# Mutations in a minibinder against a tetratricopeptide repeat protein

The surface covered by the binder was a mostly helical face of a tetratricopeptide repeat protein from Bacteroidota, where leucine, isoleucine and aromatic side chains lay among lysines, glutamates and glutamines. The binder was an 83-residue miniprotein with three helices. All structures and outcomes described here were predicted by computation, and none was measured.

Target sequence: MSDTCMNHIENHWKALTISTNDYFNKGNFEKALAGYKDAFYRAEILNSHIPDCTRLNIPFVQVYIISCNNLANTYEELGKNEEAENMLKRVIYYLLHLAGNSILNTDQIQPELKKAAVTYIHFTEKKNKGKVKQEKLFTLLKEQLLEKKNISIN

Starting binder sequence: NSDDDENKAFEKEARKILKTLKAMLAKVQDSEDPDDSLIKVIVLFVVLPDKYGPIASPSFKKEIREFRKELQKMNIIVEAQMN

In silico complex, binder last:
């Protein structure tokens, strides 16, 4: 894809995201949903052309993450919690796939993957009225992994 | 000395967690909701190398990389089953 076309797609994504943030901040979540879906479509196009994005320094990873998170937040405001959860899962699966990509450095992906995992955990805890047995094991391991093991031993 | 002992204790704990994650992964395909089961394993695994990765031994870093590949393979299988 041409450099001009790639830069237009990125610039259109930016403009859509900024204008749609205004709808979201004013509480117009139906218009926010429509605008963020349009922005997400551009994020998907950029991610179909990763070599071009890399050459042009287009931040296709951040663009994708922001687009998914904006949709998740909008779905949550609309009471569509399953759709919100699915968008958060999408970020994690996307970053896991990229971590196996030889073009991208795993060290660049790991911090984003951690942020996405923590975001998902907090979302599920907020919405959780879940099964006791599965919740106990997950909760125990989560607490082990997210807590620092320092002074608490004393 | 005490930093080295602390690092060994952290790695031993991390290996125990990784062993548990491997057991959870083995049950994903047979679970009632493979997608939900898989995401829980992935989320816990993602935090594990963040906490222990900087101080992990070369052998443990290799185990972490190998398990990441297993998660990627399972993700492909589960995604195909949803379609």
């Amino acid at each position: 894809m041409s450099d001009t076309c790639m830069n237009h797609i990125e610039n259109h994504w930016k403009a859509l995201t900024i204008s749609t943030n205004d709808y979201f901040n004013k509480g117009n979540f139906e218009k926010a949903l429509a605008g963020y879906k349009d922005a997400f479509y551009r994020a998907e196009i950029l991610n179909s052309h990763i070599p071009d994005c890399t050459r042009l320094n287009i931040p296709f990873v951040q663009v994708y993450i922001i687009s998914c998170n904006n949709l998740a937040n909008t779905y949550e405001e609309l009471g569509k919690n399953e759709e919100a959860e699915n968008m958060l899962k999408r970020v994690i699966y996307y970053l896991l796939h990229l971590a196996g990509n030889s073009i991208l450095n795993t060290d660049q992906i790991q911090p984003e993957l951690k942020k996405a995992a923590v975001t998902y955990i907090h979302f599920t805890e907020k919405k959780n009225k879940g099964k006791v047995k599965q919740e106990k094991l997950f909760t125990l391991l989560k607490e082990q992994l997210l807590e620092k093991k320092n002074i608490s031993i004393n | 000395n005490s930093d080295d002992d602390e690092n060994k204790a952290f790695e031993k704990e991390a290996r125990k967690i990784l062993k548990t994650l491997k057991a959870m992964l083995a049950k994903v395909q047979d679970s009632e909701d493979p997608d939900d089961s898989l995401i829980k394993v992935i989320v816990l695994f993602v935090v594990l190398p963040d906490k222990y990765g900087p101080i992990a031994s070369p052998s443990f870093k290799k185990e972490i990389r190998e398990f990441r590949k297993e998660l990627q393979k399972m993700n492909i299988i589960v995604e195909a089953q949803m379609n």

Each variant was made from the running best, initially the starting design, and compared with it. All mutations were in the binder.

Variant 1. Val46Thr changed a helix 2 valine that touched target Leu113, Lys114 and Ala117 and made a backbone hydrogen bond to Gln110. Predicted affinity fell. Threonine kept the hydrogen bond and the Leu113 contact but lost Lys114 and Ala117. It has nearly the shape of valine, so the likely cost was a hydroxyl placed against a nonpolar surface.

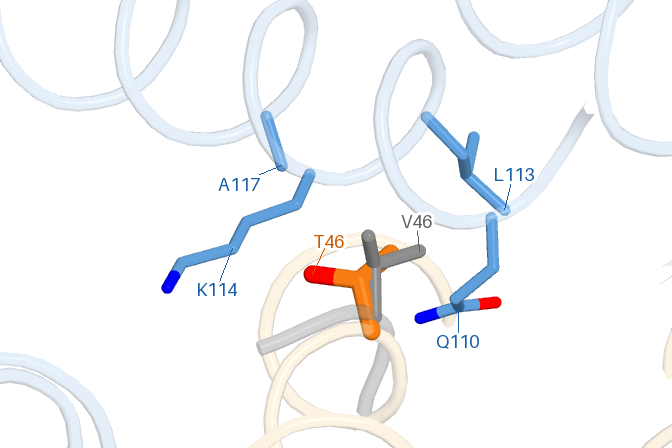
Val46Thr, with the old side chain in gray, the new one in orange, and target Gln110, Leu113, Lys114 and Ala117 in blue. These views use one predicted model apiece and draw its polar contacts as dashes; a bond that most other predictions lack is treated as absent in the text.

Variant 2. Val46Leu lengthened the same side chain beside target Leu113, Lys114 and Ala117. Predicted binding was much weaker. Leucine still reached Leu113 and Ala117, but the Lys114 contact and the bond to target Gln110 disappeared. Together with threonine, this suggested a site that needed a compact shape as well as nonpolar character.

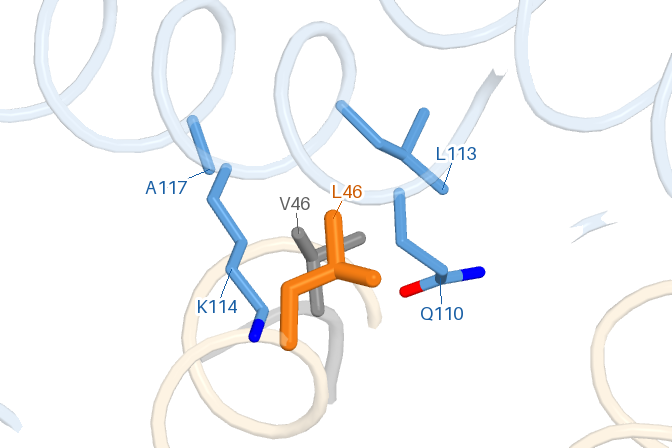
Val46Leu beside target Gln110, Leu113, Lys114 and Ala117.

Variant 3. Leu44Tyr was paired with Asn75Ser. The leucine, in helix 2, had rested against target Phe138, Leu141, Lys142 and Leu145, and the asparagine, in helix 3, against Tyr93. The pair was predicted to be tolerated, with no clear gain, and was not kept. The binder shifted: tyrosine touched only target Leu137, while serine retained Tyr93 and hydrogen-bonded to target His97. Gains and losses may have cancelled, but the mutations could not be judged separately.

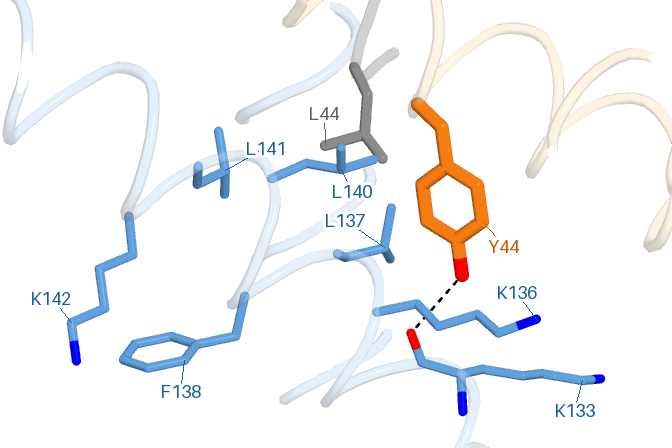
Leu44Tyr with target residues including Leu137, Phe138, Leu141 and Lys142.

Variant 4. Ile39Trp replaced a helix 2 residue nestled among target Lys89, Ile92, Tyr93 and Tyr120. The variant came out far behind in the prediction. The binder could not be placed reliably, leaving the new contacts unknown. The indole ring was plausibly too large for the space.

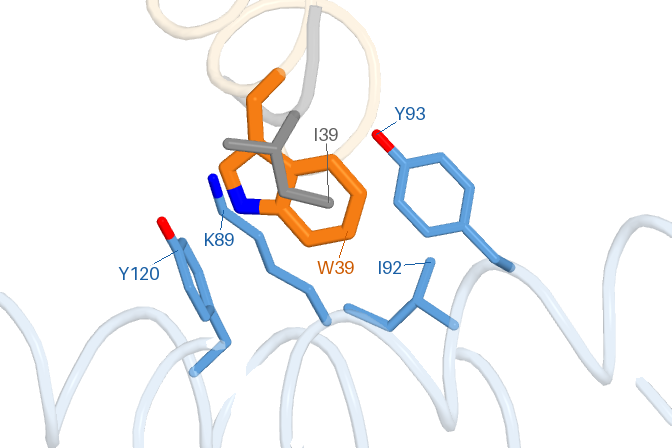
Ile39Trp and target Lys89, Ile92, Tyr93 and Tyr120.

Variant 5. Val43Tyr put an aromatic ring in helix 2 where valine had met target Ala117 and Ile121. The mutation was expected to reduce affinity. Tyrosine additionally reached target Val118, Phe138 and Lys142, but binder Ile42, Val46 and Val47 lost touch with target Tyr93, Ala117 and Leu146, respectively. The ring probably made its contacts by propping its neighbours away from the surface.

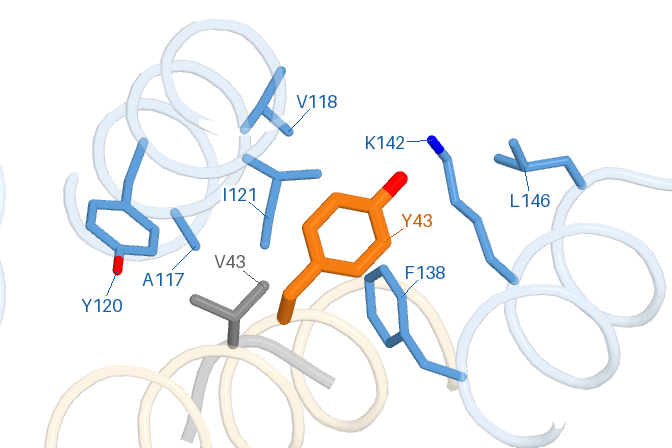
Val43Tyr among target Ala117, Val118, Ile121, Phe138 and Lys142.

Variant 6. Asn75Ala trimmed the helix 3 side chain lying against target Tyr93. Predicted affinity rose, and this became the running best. Alanine still touched Tyr93, now joined by binder Leu38 and Glu79, and binder Ile42 reached target Ile92, although the backbone bond to target Gln110 was lost. Removing the polar amide may have let the surrounding residues settle closer around the tyrosine ring.

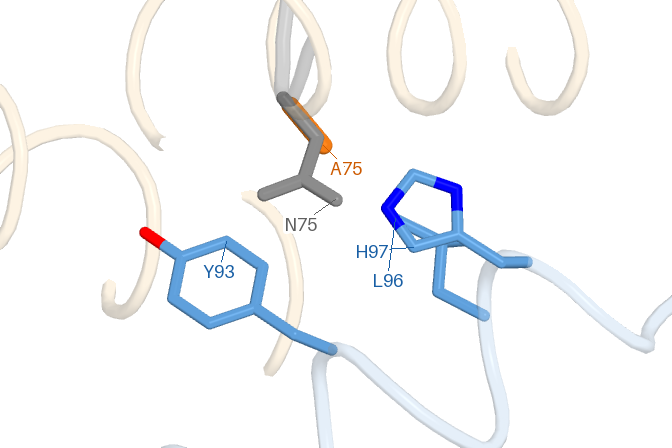
Asn75Ala near target Tyr93, Leu96 and His97.

Variant 7. Lys40Val removed a positive charge from helix 2, where lysine had leaned on target Phe138. Predicted binding was essentially unchanged, and lysine stayed. Valine touched target Lys131, and binder Asp36 formed salt bridges with target Lys89 and Lys131. These gains were perhaps offset elsewhere, since binder Glu13 lost its hydrogen bond and binder Leu44 some of its packing.

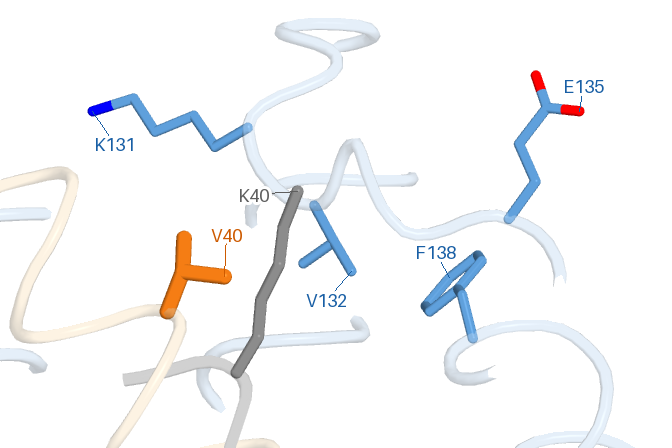
Lys40Val with target Lys131, Val132, Glu135 and Phe138.

Variant 8. Ile39His came with Gln72Leu. The isoleucine had sat among target Lys89, Ile92, Tyr93 and Tyr120, while the helix 3 glutamine had touched target Leu96 and hydrogen-bonded to its backbone. Predicted affinity fell sharply. Histidine kept the same neighbours and added hydrogen bonds to Tyr93 and the Lys89 backbone; leucine left Leu96 for target His97. Burying a polar ring can cost more than its hydrogen bonds repay, but losing the glutamine's bond could equally have been responsible.

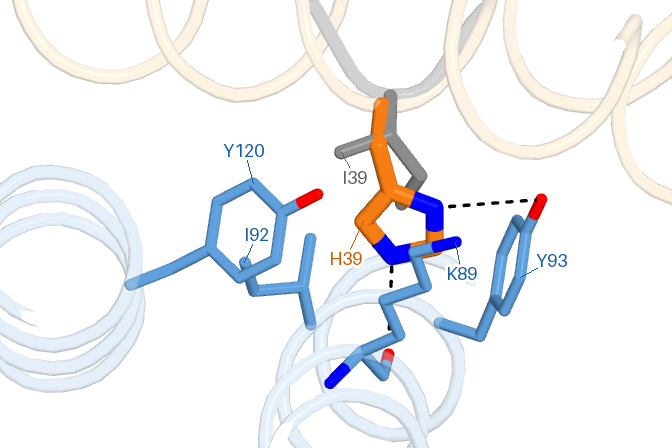
Ile39His among target Lys89, Ile92, Tyr93 and Tyr120.

Variant 9. Ile42Tyr altered the helix 2 residue that covered target Ile92, Tyr93 and Leu96. It was predicted to be severely damaging. No trustworthy arrangement of the complex emerged, so a poor fit of the long, rigid ring on this nonpolar patch remained only a guess.

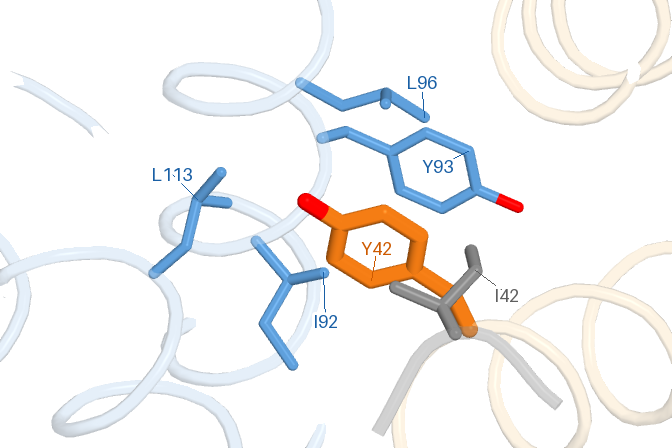
Ile42Tyr and target Ile92, Tyr93, Leu96 and Leu113.

Variant 10. Thr20Leu exchanged a small polar residue in helix 1, next to target Leu141, for a larger nonpolar one. The variant came out about level in the prediction and was not retained. Leucine touched the same Leu141 and no other contact changed, suggesting that its extra carbon found little more to cover.

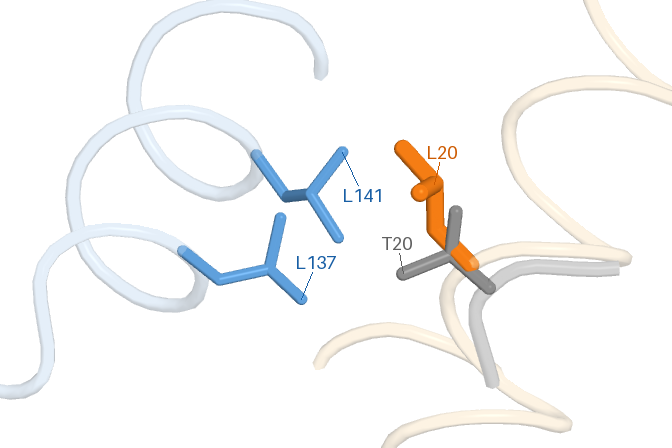
Thr20Leu beside target Leu137 and Leu141.

Variant 11. Phe10Leu and Val47Leu were made together. The phenylalanine, in helix 1, had contacted target Ile151, and the valine, in helix 2, target Leu145. Predicted binding was stronger, and both mutations joined Asn75Ala in the running best. Binder Leu10 preserved the Ile151 contact, while Leu47 spanned target Leu145 and Leu146. That longer nonpolar reach was a possible explanation, but neither mutation was tested alone.

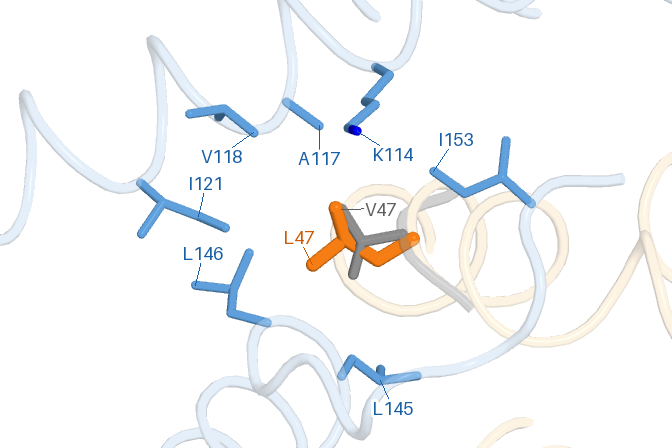
Val47Leu with target residues including Val118, Ile121, Leu145 and Leu146.

Variant 12. Val43Ile added a single carbon to the side chain facing target Ala117 and Ile121. This design came out behind in the prediction. Isoleucine also touched target Ile92, Tyr120 and Phe138, yet binder Ile17, Val46 and Lys51 lost their packing with target Gln144, Ala117 and Leu145, respectively. Even modest extra bulk here seemed to disturb the fit elsewhere.

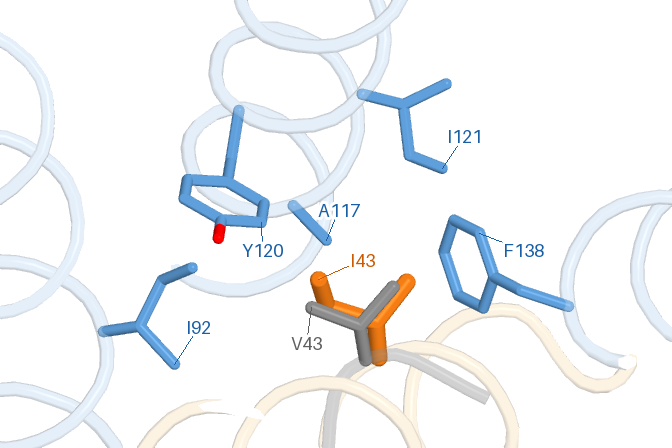
Val43Ile among target Ile92, Ala117, Tyr120, Ile121 and Phe138.

Variant 13. Leu44Trp and Ala75Gln enlarged the leucine bordering target Phe138, Leu141, Lys142 and Leu145 and the alanine beside target Tyr93. The combination was predicted to be damaging. Tryptophan kept the leucine's partners and added target Ile121, and glutamine hydrogen-bonded to the Tyr93 backbone. Among other changes, binder Lys40 left Phe138 and binder Lys51 lost its bond to the target Glu147 backbone. Crowding at either site might have outweighed the additions.

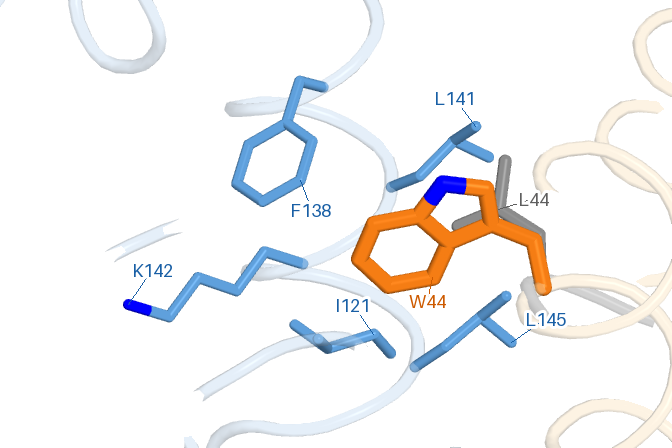
Leu44Trp with target Ile121, Phe138, Leu141, Lys142 and Leu145.

Variant 14. Glu13Gln neutralized a helix 1 residue that hydrogen-bonded to target Gln144. Predicted affinity held roughly steady, and the running best kept its glutamate. Glutamine had no consistent partner on the target. The original bond probably contributed little, as is common where water can stand in for either partner.

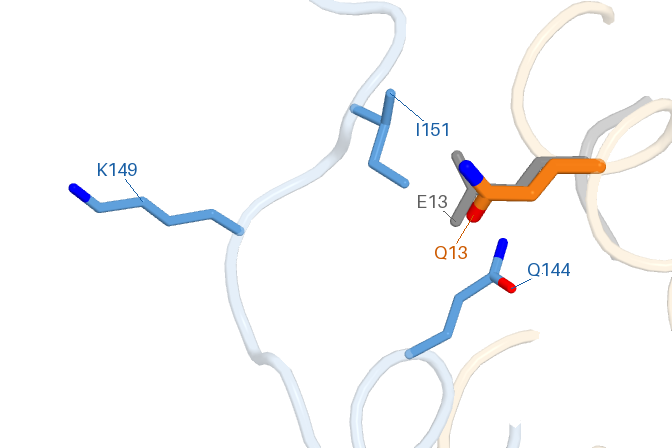
Glu13Gln near target Gln144, Lys149 and Ile151.

Variant 15. Asp35Leu replaced a helix 2 aspartate that formed a salt bridge with target Lys89 and a hydrogen bond with Tyr93. It was expected to reduce affinity greatly. Leucine lay against Tyr93 and made a backbone hydrogen bond to it, but lost Lys89, and binder Ala75 parted from Tyr93. Binder Asp36 took up a salt bridge with Lys89, apparently a poor substitute for a carboxylate positioned to engage both target residues.

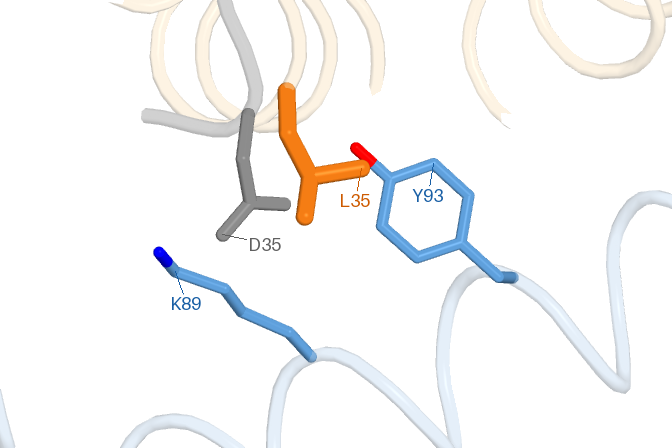
Asp35Leu beside target Lys89 and Tyr93.

Variant 16. Val43Phe introduced a wholly nonpolar ring where valine met target Ala117 and Ile121. Predicted binding was weaker. Like tyrosine, phenylalanine extended to target Val118, Phe138 and Lys142, while binder Ile42, Val46 and Leu48 lost contacts. The resemblance pointed to size, more than the hydroxyl, as the trouble with tyrosine.

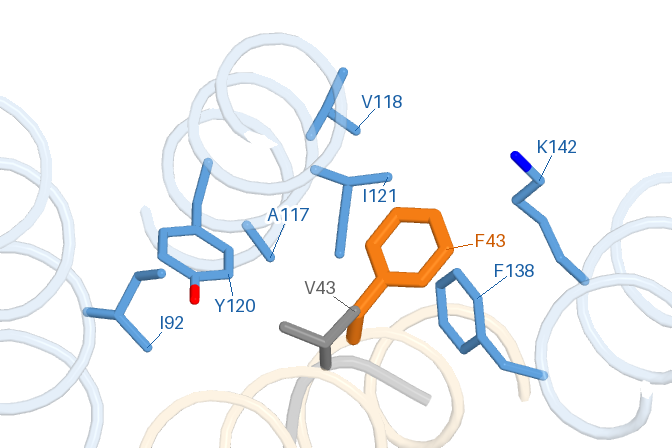
Val43Phe among target Ala117, Val118, Ile121, Phe138 and Lys142.

Variant 17. Val43Trp set the largest side chain opposite target Ala117 and Ile121, the valine's partners. Predicted affinity fell steeply. Tryptophan touched the same target residues as phenylalanine, and binder Ile42 again lost target Tyr93. Every enlargement at this position separated binder Val46 from target Ala117, consistent with a wedge between closely fitted helices.

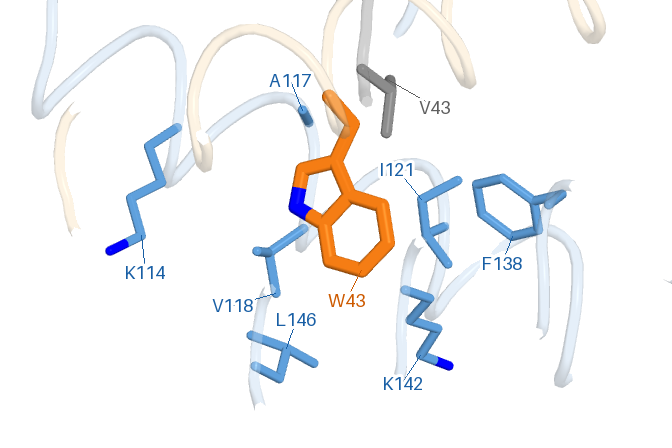
Val43Trp with target Ala117, Val118, Ile121, Phe138 and Lys142.

The best design overall was variant 11, carrying Phe10Leu, Val47Leu and Asn75Ala. It came out far ahead of the starting design in the prediction, and its interface was modelled with confidence.

Final binder sequence: NSDDDENKALEKEARKILKTLKAMLAKVQDSEDPDDSLIKVIVLFVLLPDKYGPIASPSFKKEIREFRKELQKMAIIVEAQMN

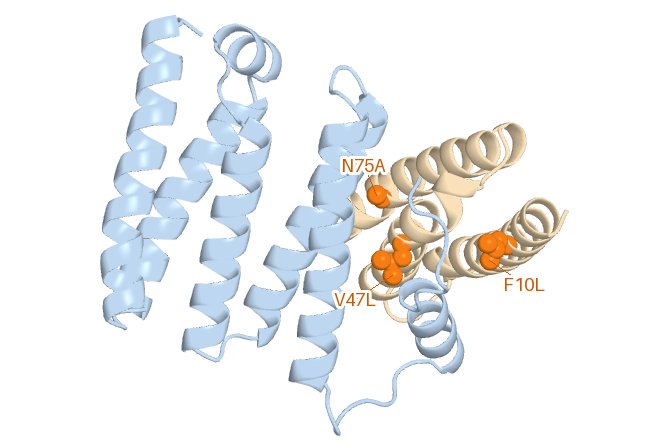
The final complex, with the target in pale blue, the binder in pale orange and the side chains that differ from the start as orange spheres.

The predictions favored an interface carried by aliphatic side chains of the right size along binder helix 2. Ile39 and Ile42 covered the patch around target Ile92 and Tyr93, compact valines at 43 and 46 fitted against target Ala117, and leucines at 44 and 47 met the region around target Leu145. Leu47 was supported only in combination with Leu10, and Leu44 was never changed alone.

Around that core, the predictions favored aspartate at binder position 35, paired with target Lys89 and Tyr93, and a small alanine at 75 beside the same tyrosine. Binder positions 13, 20 and 40 each tolerated the one substitution tried. The changes to avoid, on the computed evidence, were large aromatic rings at 39 or 42, anything bigger than valine at 43, a polar or longer side chain at 46, and a nonpolar replacement for Asp35. Extra contacts at a mutated residue were a poor guide to predicted affinity when its neighbours lost theirs.